# Editing a minibinder against ProX

The target was the prolyl-tRNA editing protein ProX from the Asgard group.

Target sequence: MEPALAAWLEENGVEYKIHTHPAVFTAAEAKIHCSHIPGLHCKNLFLKEKDTENFYLVTIPADQRLDIKSLRSKLKSAHLTFANEEDLEKYLGLTKGAVSPLGLVNDKTNKVVIVLEEIVWEANKVTFHPNINTKTLELSKDSFHRFIKNTGNRLLVLDL

Starting binder: MTVKELFDLMKKNFTPETKEYFKEFLDLYDDYESDEMSEEEIYEQMKAFMKQFPEFEDILKLL

Modelled complex:
Amino acid sequence: MEPALAAWLEENGVEYKIHTHPAVFTAAEAKIHCSHIPGLHCKNLFLKEKDTENFYLVTIPADQRLDIKSLRSKLKSAHLTFANEEDLEKYLGLTKGAVSPLGLVNDKTNKVVIVLEEIVWEANKVTFHPNINTKTLELSKDSFHRFIKNTGNRLLVLDL
Amino acid sequence: MTVKELFDLMKKNFTPETKEYFKEFLDLYDDYESDEMSEEEIYEQMKAFMKQFPEFEDILKLL
């Protein structure tokens, strides 16, 4: 976990449990190395509204497929694209690795709109990779809500 | 490399996991009305998608 992220979590009173495991690249590997980790596993997509500078970080349960047409309708957005490598670095501080809400500590202008599936927001525990697939952060509901609040980014909780 | 060549490379190298994740890309691609995208734009979107998931790291190394 990056020292800057760890410092930010501590400065903002965000409690977490960190799990270290072998790198996970498949569902079979996840079952072997990560299935014992409590909490809702999430999938994250960093999206850009075409021809704009409007960015959305969308988080849903890992086993859920995102309904893009429903999302676009609820956002009242034009077509959505995947944010590119330059945007990943600029807004999430990622050069490689797993997209997650934890990357939002690097969004200095609070440009990214956080979009959470209602199940993610209401979960008793959630898990994310902190920019590396050999570690998993476990956050309680209260810790995750505190994290989101303290980013200062706009939040949308949607039934996706 | 062409989009067809990229698709062929990905198909040869899919795991069950990356095959399922690629369905997310196909849904976005269908919604985007692909006839409005150039081949270059489609290629860059596929790469942008793959870079968001560590499961695609091995495929990305082949590019």

All structures and effects on binding came from computational prediction, and none was measured.

## Mutant 1

The binder received valine in place of Ala48, which lay against target Phe82 from helix 3, and serine in place of Glu57, which grazed target Phe25 from helix 4. With the starting design as the baseline, the pair lowered predicted affinity. No reliable complex emerged; branched valine may have suited the helix poorly.

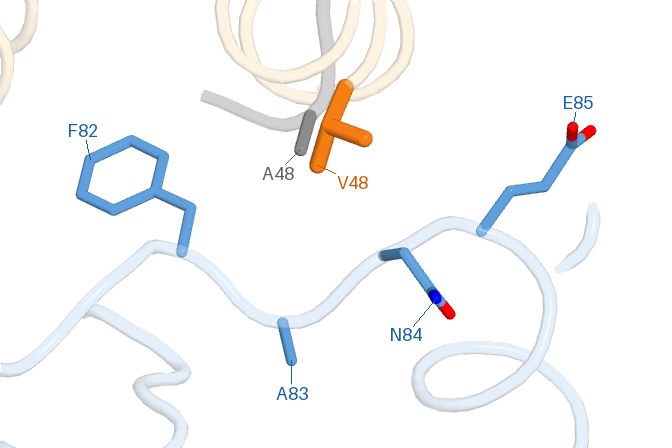
Valine in place of Ala48 near target Phe82 and Asn84, with the old side chain gray, the new orange and the target blue. These views use one predicted model apiece and draw its polar contacts as dashes; some don't hold up in repeat predictions, and the text doesn't count them.

## Mutant 2

Asparagine in place of Phe25 removed a helix 2 ring that touched target Phe82. According to the prediction, this made the binder worse at holding the target. Its placement became uncertain, suggesting that the ring supported either the hydrophobic interface or the binder's fold.

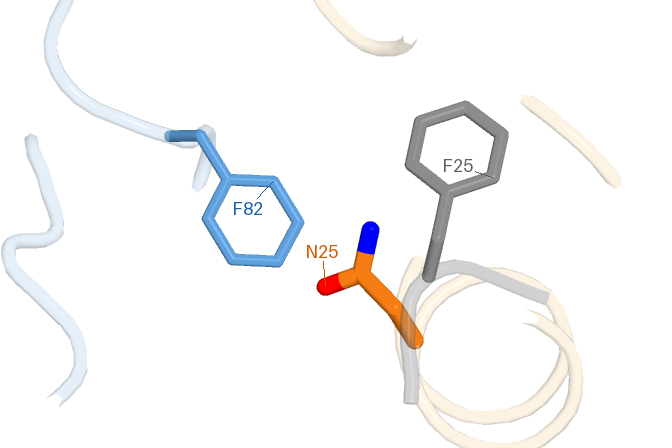
Asparagine in place of Phe25, overlaid on the earlier pose beside target Phe82.

## Mutant 3

Asparagine went in place of Glu24, which paired with target Lys43 and hydrogen-bonded to the target's Leu66 backbone, and lysine in place of the noncontacting Glu40. In the structural model, binding was essentially unaffected, and neither edit was kept. Asn24 only brushed the target, but new contacts elsewhere may have compensated.

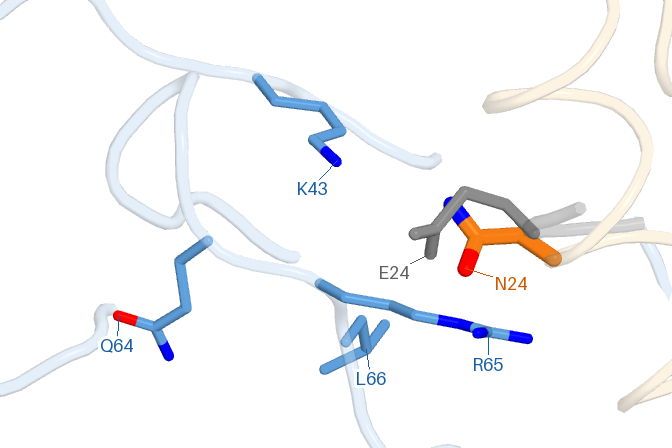
Asparagine in place of Glu24, near target Lys43, Arg65 and Leu66.

## Mutant 4

Tyrosine went in place of Thr18 and serine in place of Glu20, where neither had a steady partner. Histidine replaced Ala48, beside target Phe82, and methionine replaced Lys51, salt-bridged to target Glu85. The predicted binding verdict was favorable, making this the best design so far.

Tyr18 hydrogen-bonded to the backbone of target Ala27, His48 lay against target Phe82 and Asn84, and Met51 made a backbone hydrogen bond with target Gly97. Ser20 stayed free. Together, the added contacts probably outweighed the lost salt bridge.

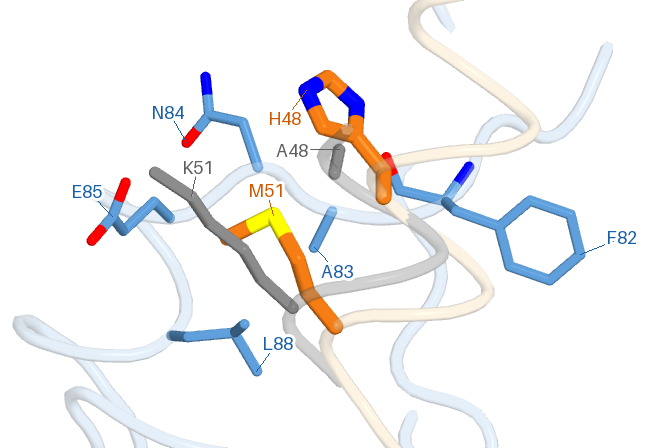
Methionine in place of Lys51 and histidine in place of Ala48, near target Phe82, Asn84 and Glu85.

## Mutant 5

Glutamine went in place of Asp31 and isoleucine in place of Phe56, which grazed target Lys69 and Phe25 respectively. Phenylalanine replaced Glu57 and asparagine replaced Asp58, both backbone-bonded to target Phe25. With these edits, recognition was predicted to deteriorate sharply. Gln31 met target Ile68, but both backbone bonds and a salt bridge to target Lys96 disappeared, probably loosening helix 4.

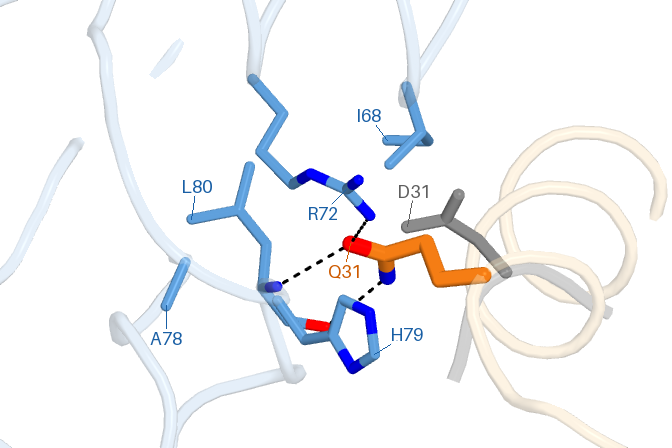
Glutamine in place of Asp31 near target Ile68 and Arg72, with the old binder overlaid on the new pose.

## Mutant 6

Aspartate went in place of Glu17 and phenylalanine in place of Glu55, both on the target's Ala27 helix. Phenylalanine also replaced Leu28, against target Ile68 and Phe82, and aspartate replaced the lightly engaged Phe56. Introduced into the best design so far, these produced a loss in computed binding. Phe28 packed more broadly, but Phe55 and binder Tyr18 left that target helix, which may have cost more.

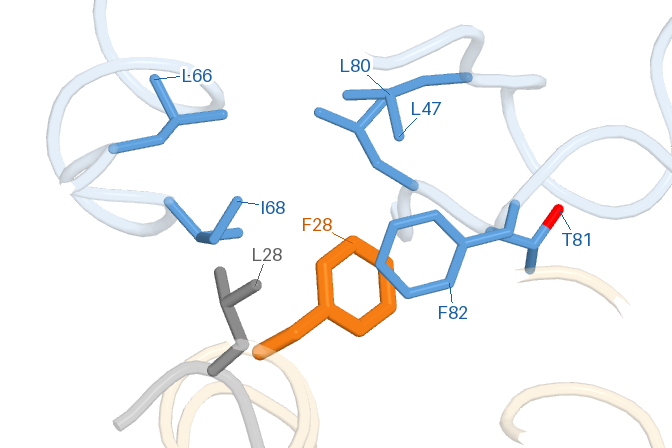
Phenylalanine in place of Leu28, near target Ile68, Leu80 and Phe82.

## Mutant 7

Leucine went in place of both Glu24, the partner of target Lys43, and peripheral Asp31. Tryptophan replaced Glu41, which grazed target Lys50, and serine replaced Gln52, which packed against and hydrogen-bonded to target Phe46 and Val99. Relative to the best design so far, predicted affinity fell steeply. No dependable pose remained, perhaps because serine could not match glutamine's reach.

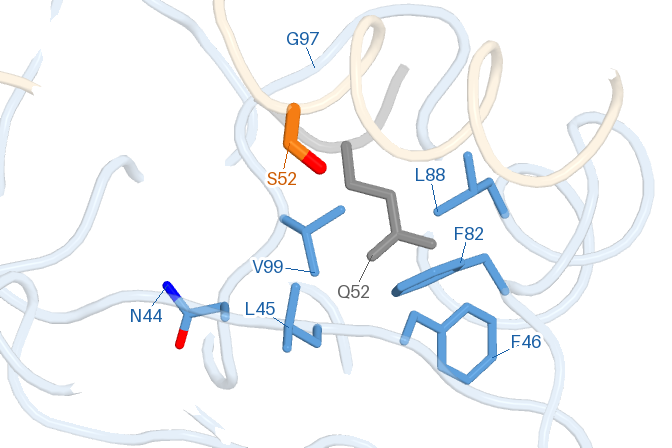
Serine in place of Gln52, overlaid on the earlier pose near target Phe46 and Val99.

## Mutant 8

Threonine returned in place of Tyr18, which bonded to target Ala27. Asparagine replaced Glu24 at target Lys43, threonine the free loop residue Ser38, and leucine His48 at target Phe82 and Asn84. According to the prediction, the binder held the target less well. Thr18 barely reached target Ala27, Asn24 lacked the salt bridge and Leu48 left target Phe82, so several losses plausibly added up.

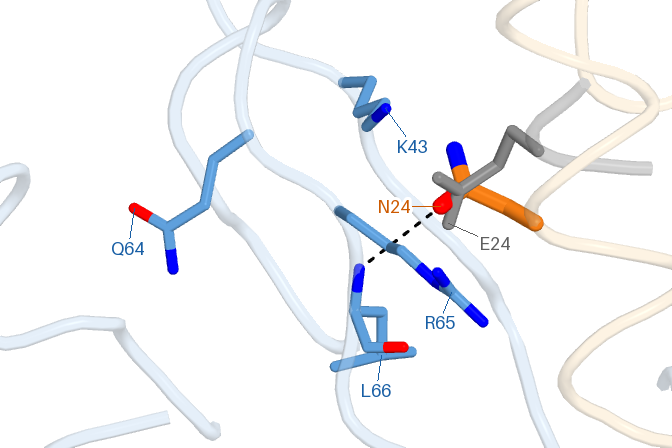
Asparagine in place of Glu24, beside target Lys43 and Leu66.

## Mutant 9

Arginine went in place of Glu24 and serine in place of Asp27, removing the acids paired with target Lys43 and Arg65. Leucine replaced Gln45 and threonine replaced Gln52, which bonded to the target backbone at Phe82 and Phe46. Modelled binding decreased greatly. The binder found no clear position, possibly through charge repulsion and the loss of both amides.

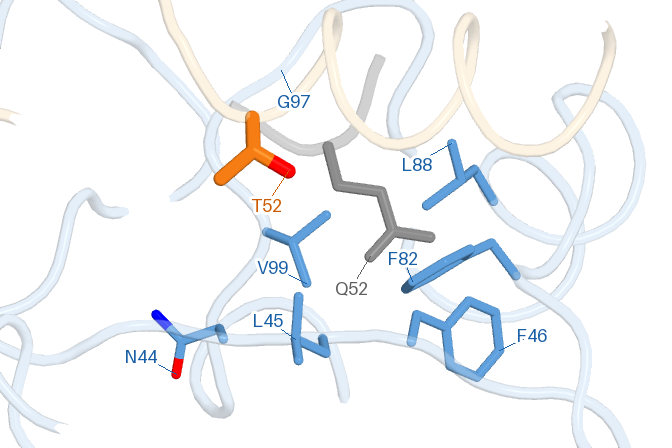
Threonine in place of Gln52, overlaid on the earlier pose near target Phe46 and Val99.

## Mutant 10

This mutant had alanine in place of Lys23 and threonine in place of Ser38, neither of which steadily touched the target. The computed verdict was favorable, and both were carried forward. Ala23 settled against target Arg65, while Thr38 stayed free. Alanine may have stabilized helix 2 and relieved repulsion from that arginine.

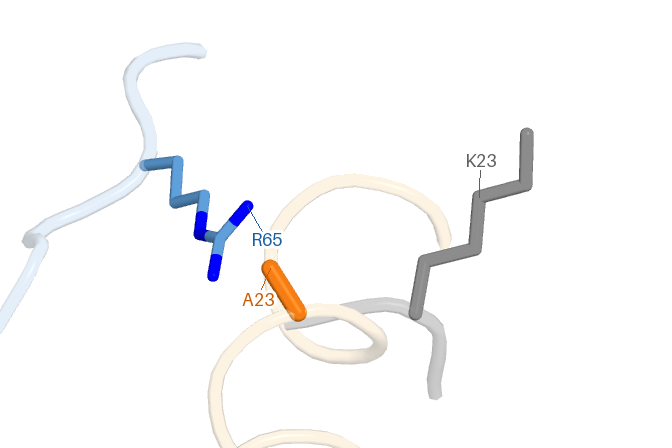
Alanine in place of Lys23, beside target Arg65.

## Mutant 11

In the loop after helix 3, phenylalanine went in place of Glu55, which touched target Val24, Thr26, Ala27 and Ala30, and tyrosine in place of Phe56, which grazed target Phe25. Recognition was expected to deteriorate greatly. Phe55 kept the same neighbors and Tyr56 hydrogen-bonded to target Lys96, but binder Glu17 lost its packing. The bulkier loop may have displaced it.

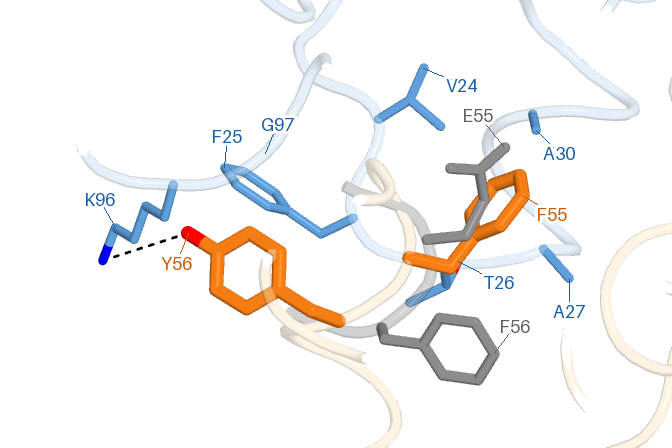
Phenylalanine in place of Glu55 and tyrosine in place of Phe56, near target Ala27 and Lys96.

## Mutant 12

Isoleucine went in place of both Tyr18 and Gln52, which bonded to target Ala27 and Phe46 respectively. Valine replaced Phe49, against target Leu45 and Phe82, and asparagine replaced Met51, against target Glu85. Together they produced a large loss in predicted binding. No trustworthy complex formed, plausibly because hydrogen bonding and hydrophobic bulk were removed together.

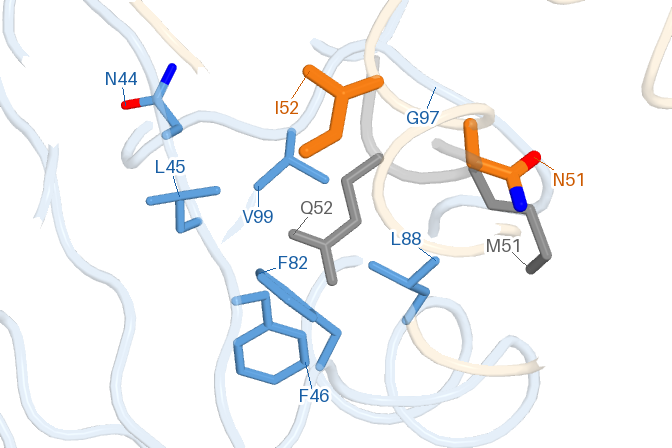
Isoleucine in place of Gln52 and asparagine in place of Met51, overlaid on the earlier pose near target Phe46 and Gly97.

## Mutant 13

Asparagine went in place of Met51, glutamate of Gln52, leucine of Phe53 and lysine of Phe56. The originals met target Glu85, Phe46, Lys43 and, faintly, Phe25 respectively. Against the best design so far, computed affinity dropped sharply. The pose was unresolved; one possible cause is that charged glutamate cannot donate glutamine's side-chain hydrogen bond.

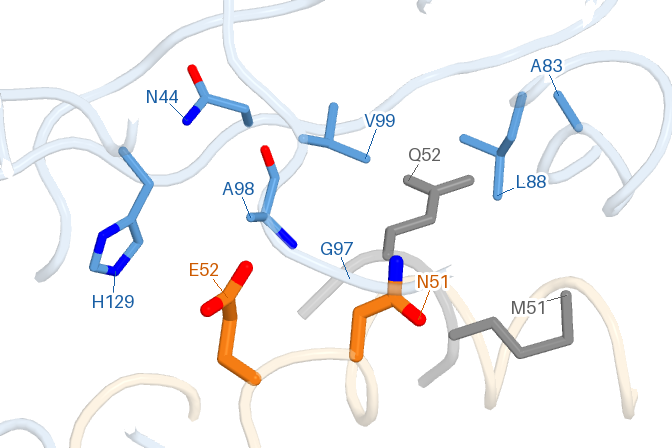
Glutamate in place of Gln52 and asparagine in place of Met51, overlaid on the earlier pose near target Gly97 and Val99.

## Mutant 14

Methionine went in place of Tyr18, tryptophan of Ser20, phenylalanine of Met51 and glutamate of Pro54. By now the originals touched target Ala27, Asp63, Glu85 and Val24 respectively, among others. The prediction made this binder worse at holding the target. Trp20, Phe51 and Glu54 all stayed engaged, but Met18 did not, so losing the tyrosine's hydrogen bond may have contributed.

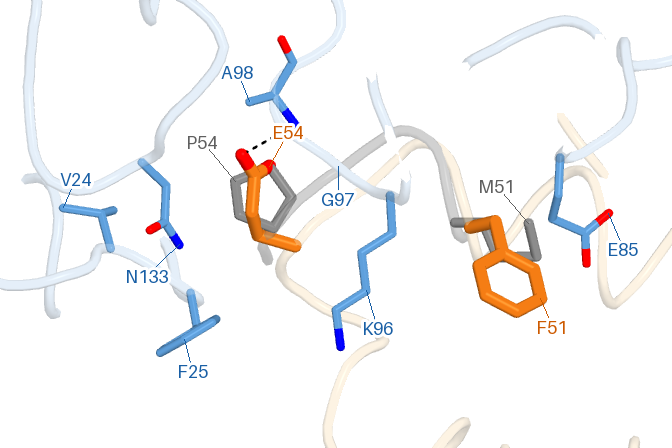
Glutamate in place of Pro54 and phenylalanine in place of Met51, near target Glu85, Gly97 and Ala98.

## Mutant 15

Along helix 2, aspartate went in place of Glu17, which paired with target Lys31. Leucine replaced Ala23 and tyrosine Asp27, both at target Arg65, and histidine replaced Leu28 at target Phe82. According to the structural model, binding decreased greatly. Leu23 lost contact, and neither the shorter Asp17 nor the neutral Tyr27 kept its salt bridge, probably weakening the helix's attachment.

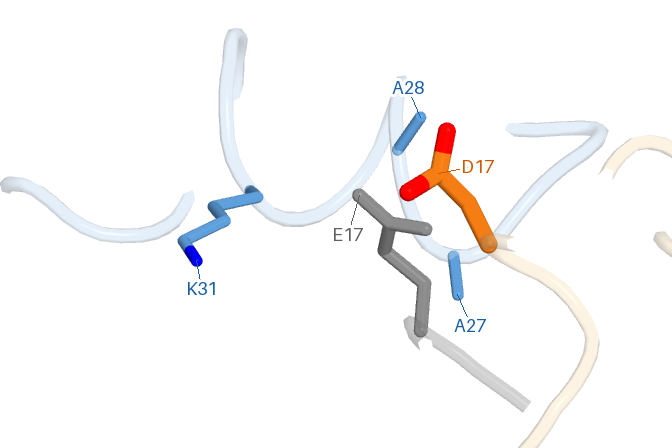
Aspartate in place of Glu17, near target Ala27, Ala28 and Lys31.

## Mutant 16

Asparagine went in place of Glu24 and aspartate in place of Glu57, the partners of target Lys43 and Lys96. Leucine replaced Met37, against target His79, and threonine replaced the noncontacting Ile42. The predicted verdict was favorable, and this became the best design so far.

Asn24 and Asp57 kept their bonds to the target backbone but lost the salt bridges, and Leu37 and Thr42 had no steady partners. These contacts did not explain the gain.

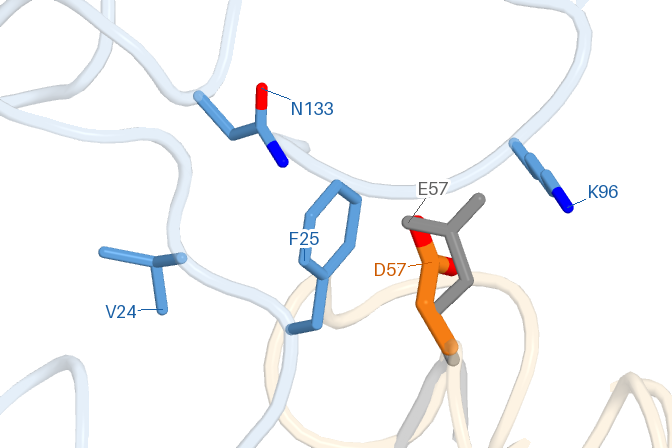
Aspartate in place of Glu57, near target Phe25 and Lys96.

## Mutant 17

Asparagine went in place of Asp30, a helix 2 residue without lasting target contact. Recognition was predicted to improve, and the edit was kept. Asn30 also stayed free, while binder Glu41 gained a salt bridge to target Lys50 and binder Glu17 regained target Ala28. Removing the charge presumably acted indirectly.

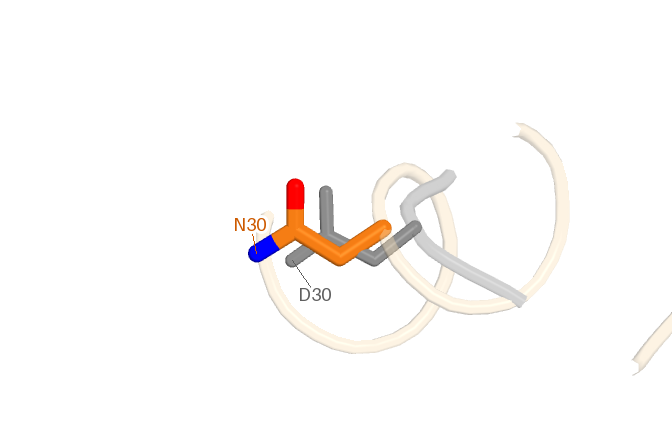
Asparagine in place of Asp30, with no target residue close enough to draw.

## Mutant 18

Lysine went in place of Tyr18, proline of Asp27, valine of Phe53 and glutamate of Pro54, whose partners included target Ala27, Arg65, Lys43 and Val24 respectively. In the best design so far, these produced a large loss in modelled binding. Glu54 bonded to target Ala98, but Lys18 and Pro27 disengaged and Val53 scarcely made contact. Proline may also have distorted helix 2.

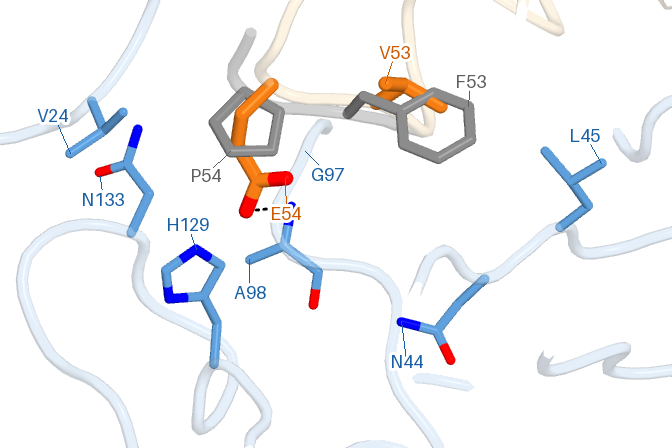
Glutamate in place of Pro54 and valine in place of Phe53, near target Asn44, Ala98 and Asn133.

## Mutant 19

Glutamate went in place of Tyr18, at target Ala27, and lysine in place of the free Glu33. Glutamate replaced Asp57 and glycine Asp58, both backbone-bonded to target Phe25. Compared with the best design so far, predicted affinity was much lower. Glu57 recovered the salt bridge to target Lys96 but lost its backbone bond, and Glu18 lacked tyrosine's hydrogen bond. Flexible glycine may also have frayed helix 4.

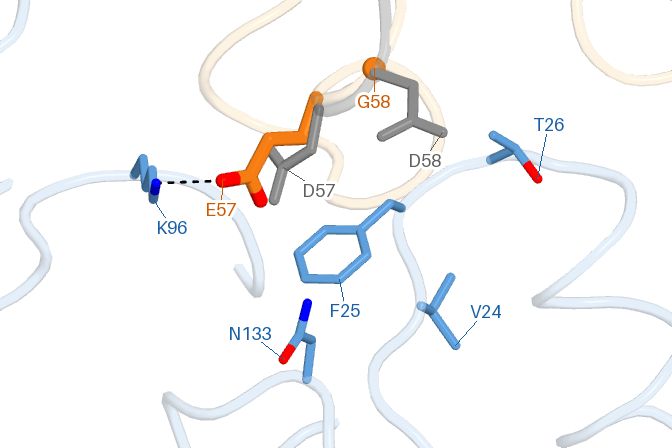
Glutamate in place of Asp57 and glycine in place of Asp58, near target Phe25, Thr26 and Lys96.

## What ProX wants from a binder

Mutant 17 was the overall best, combining the edits of mutants 4, 10, 16 and 17. Its interface was confidently modelled, and its predicted binding far exceeded that of the starting design.

Final binder: MTVKELFDLMKKNFTPEYKSYFANFLDLYNDYESDELTEEETYEQMKHFMMQFPEFDDILKLL

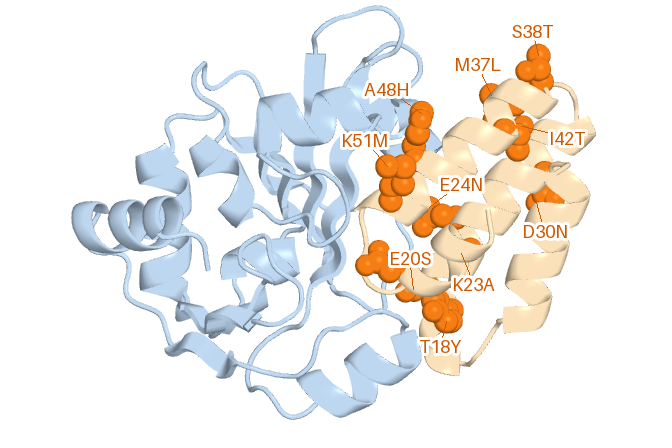
The final complex, with the target pale blue, the binder pale orange and the changed side chains as orange spheres.

The predictions favor hydrogen bonds to the target's backbone, notably from binder Tyr18, Gln52, Asp57 and Asp58. Every mutant that replaced Tyr18 fared worse, and every one that replaced Gln52 lost a reliable pose, although other edits always came along. They also favor hydrophobic binder residues around target Phe82, namely Leu28 and Phe49, with His48 alongside and Phe53 and Pro54 in the following loop. Binder Phe25 is best kept, since asparagine alone there lowered predicted binding.

Among charges, the models favor binder Glu17 facing target Lys31 and binder Asp27 facing target Arg65, whereas the salt bridges to target Lys43 and Lys96 were dispensable. Neutral side chains suited binder positions 23 and 30. On the evidence of combined edits, the predictions argue against shortening Glu17, placing proline within helix 2 or putting phenylalanine at binder position 55.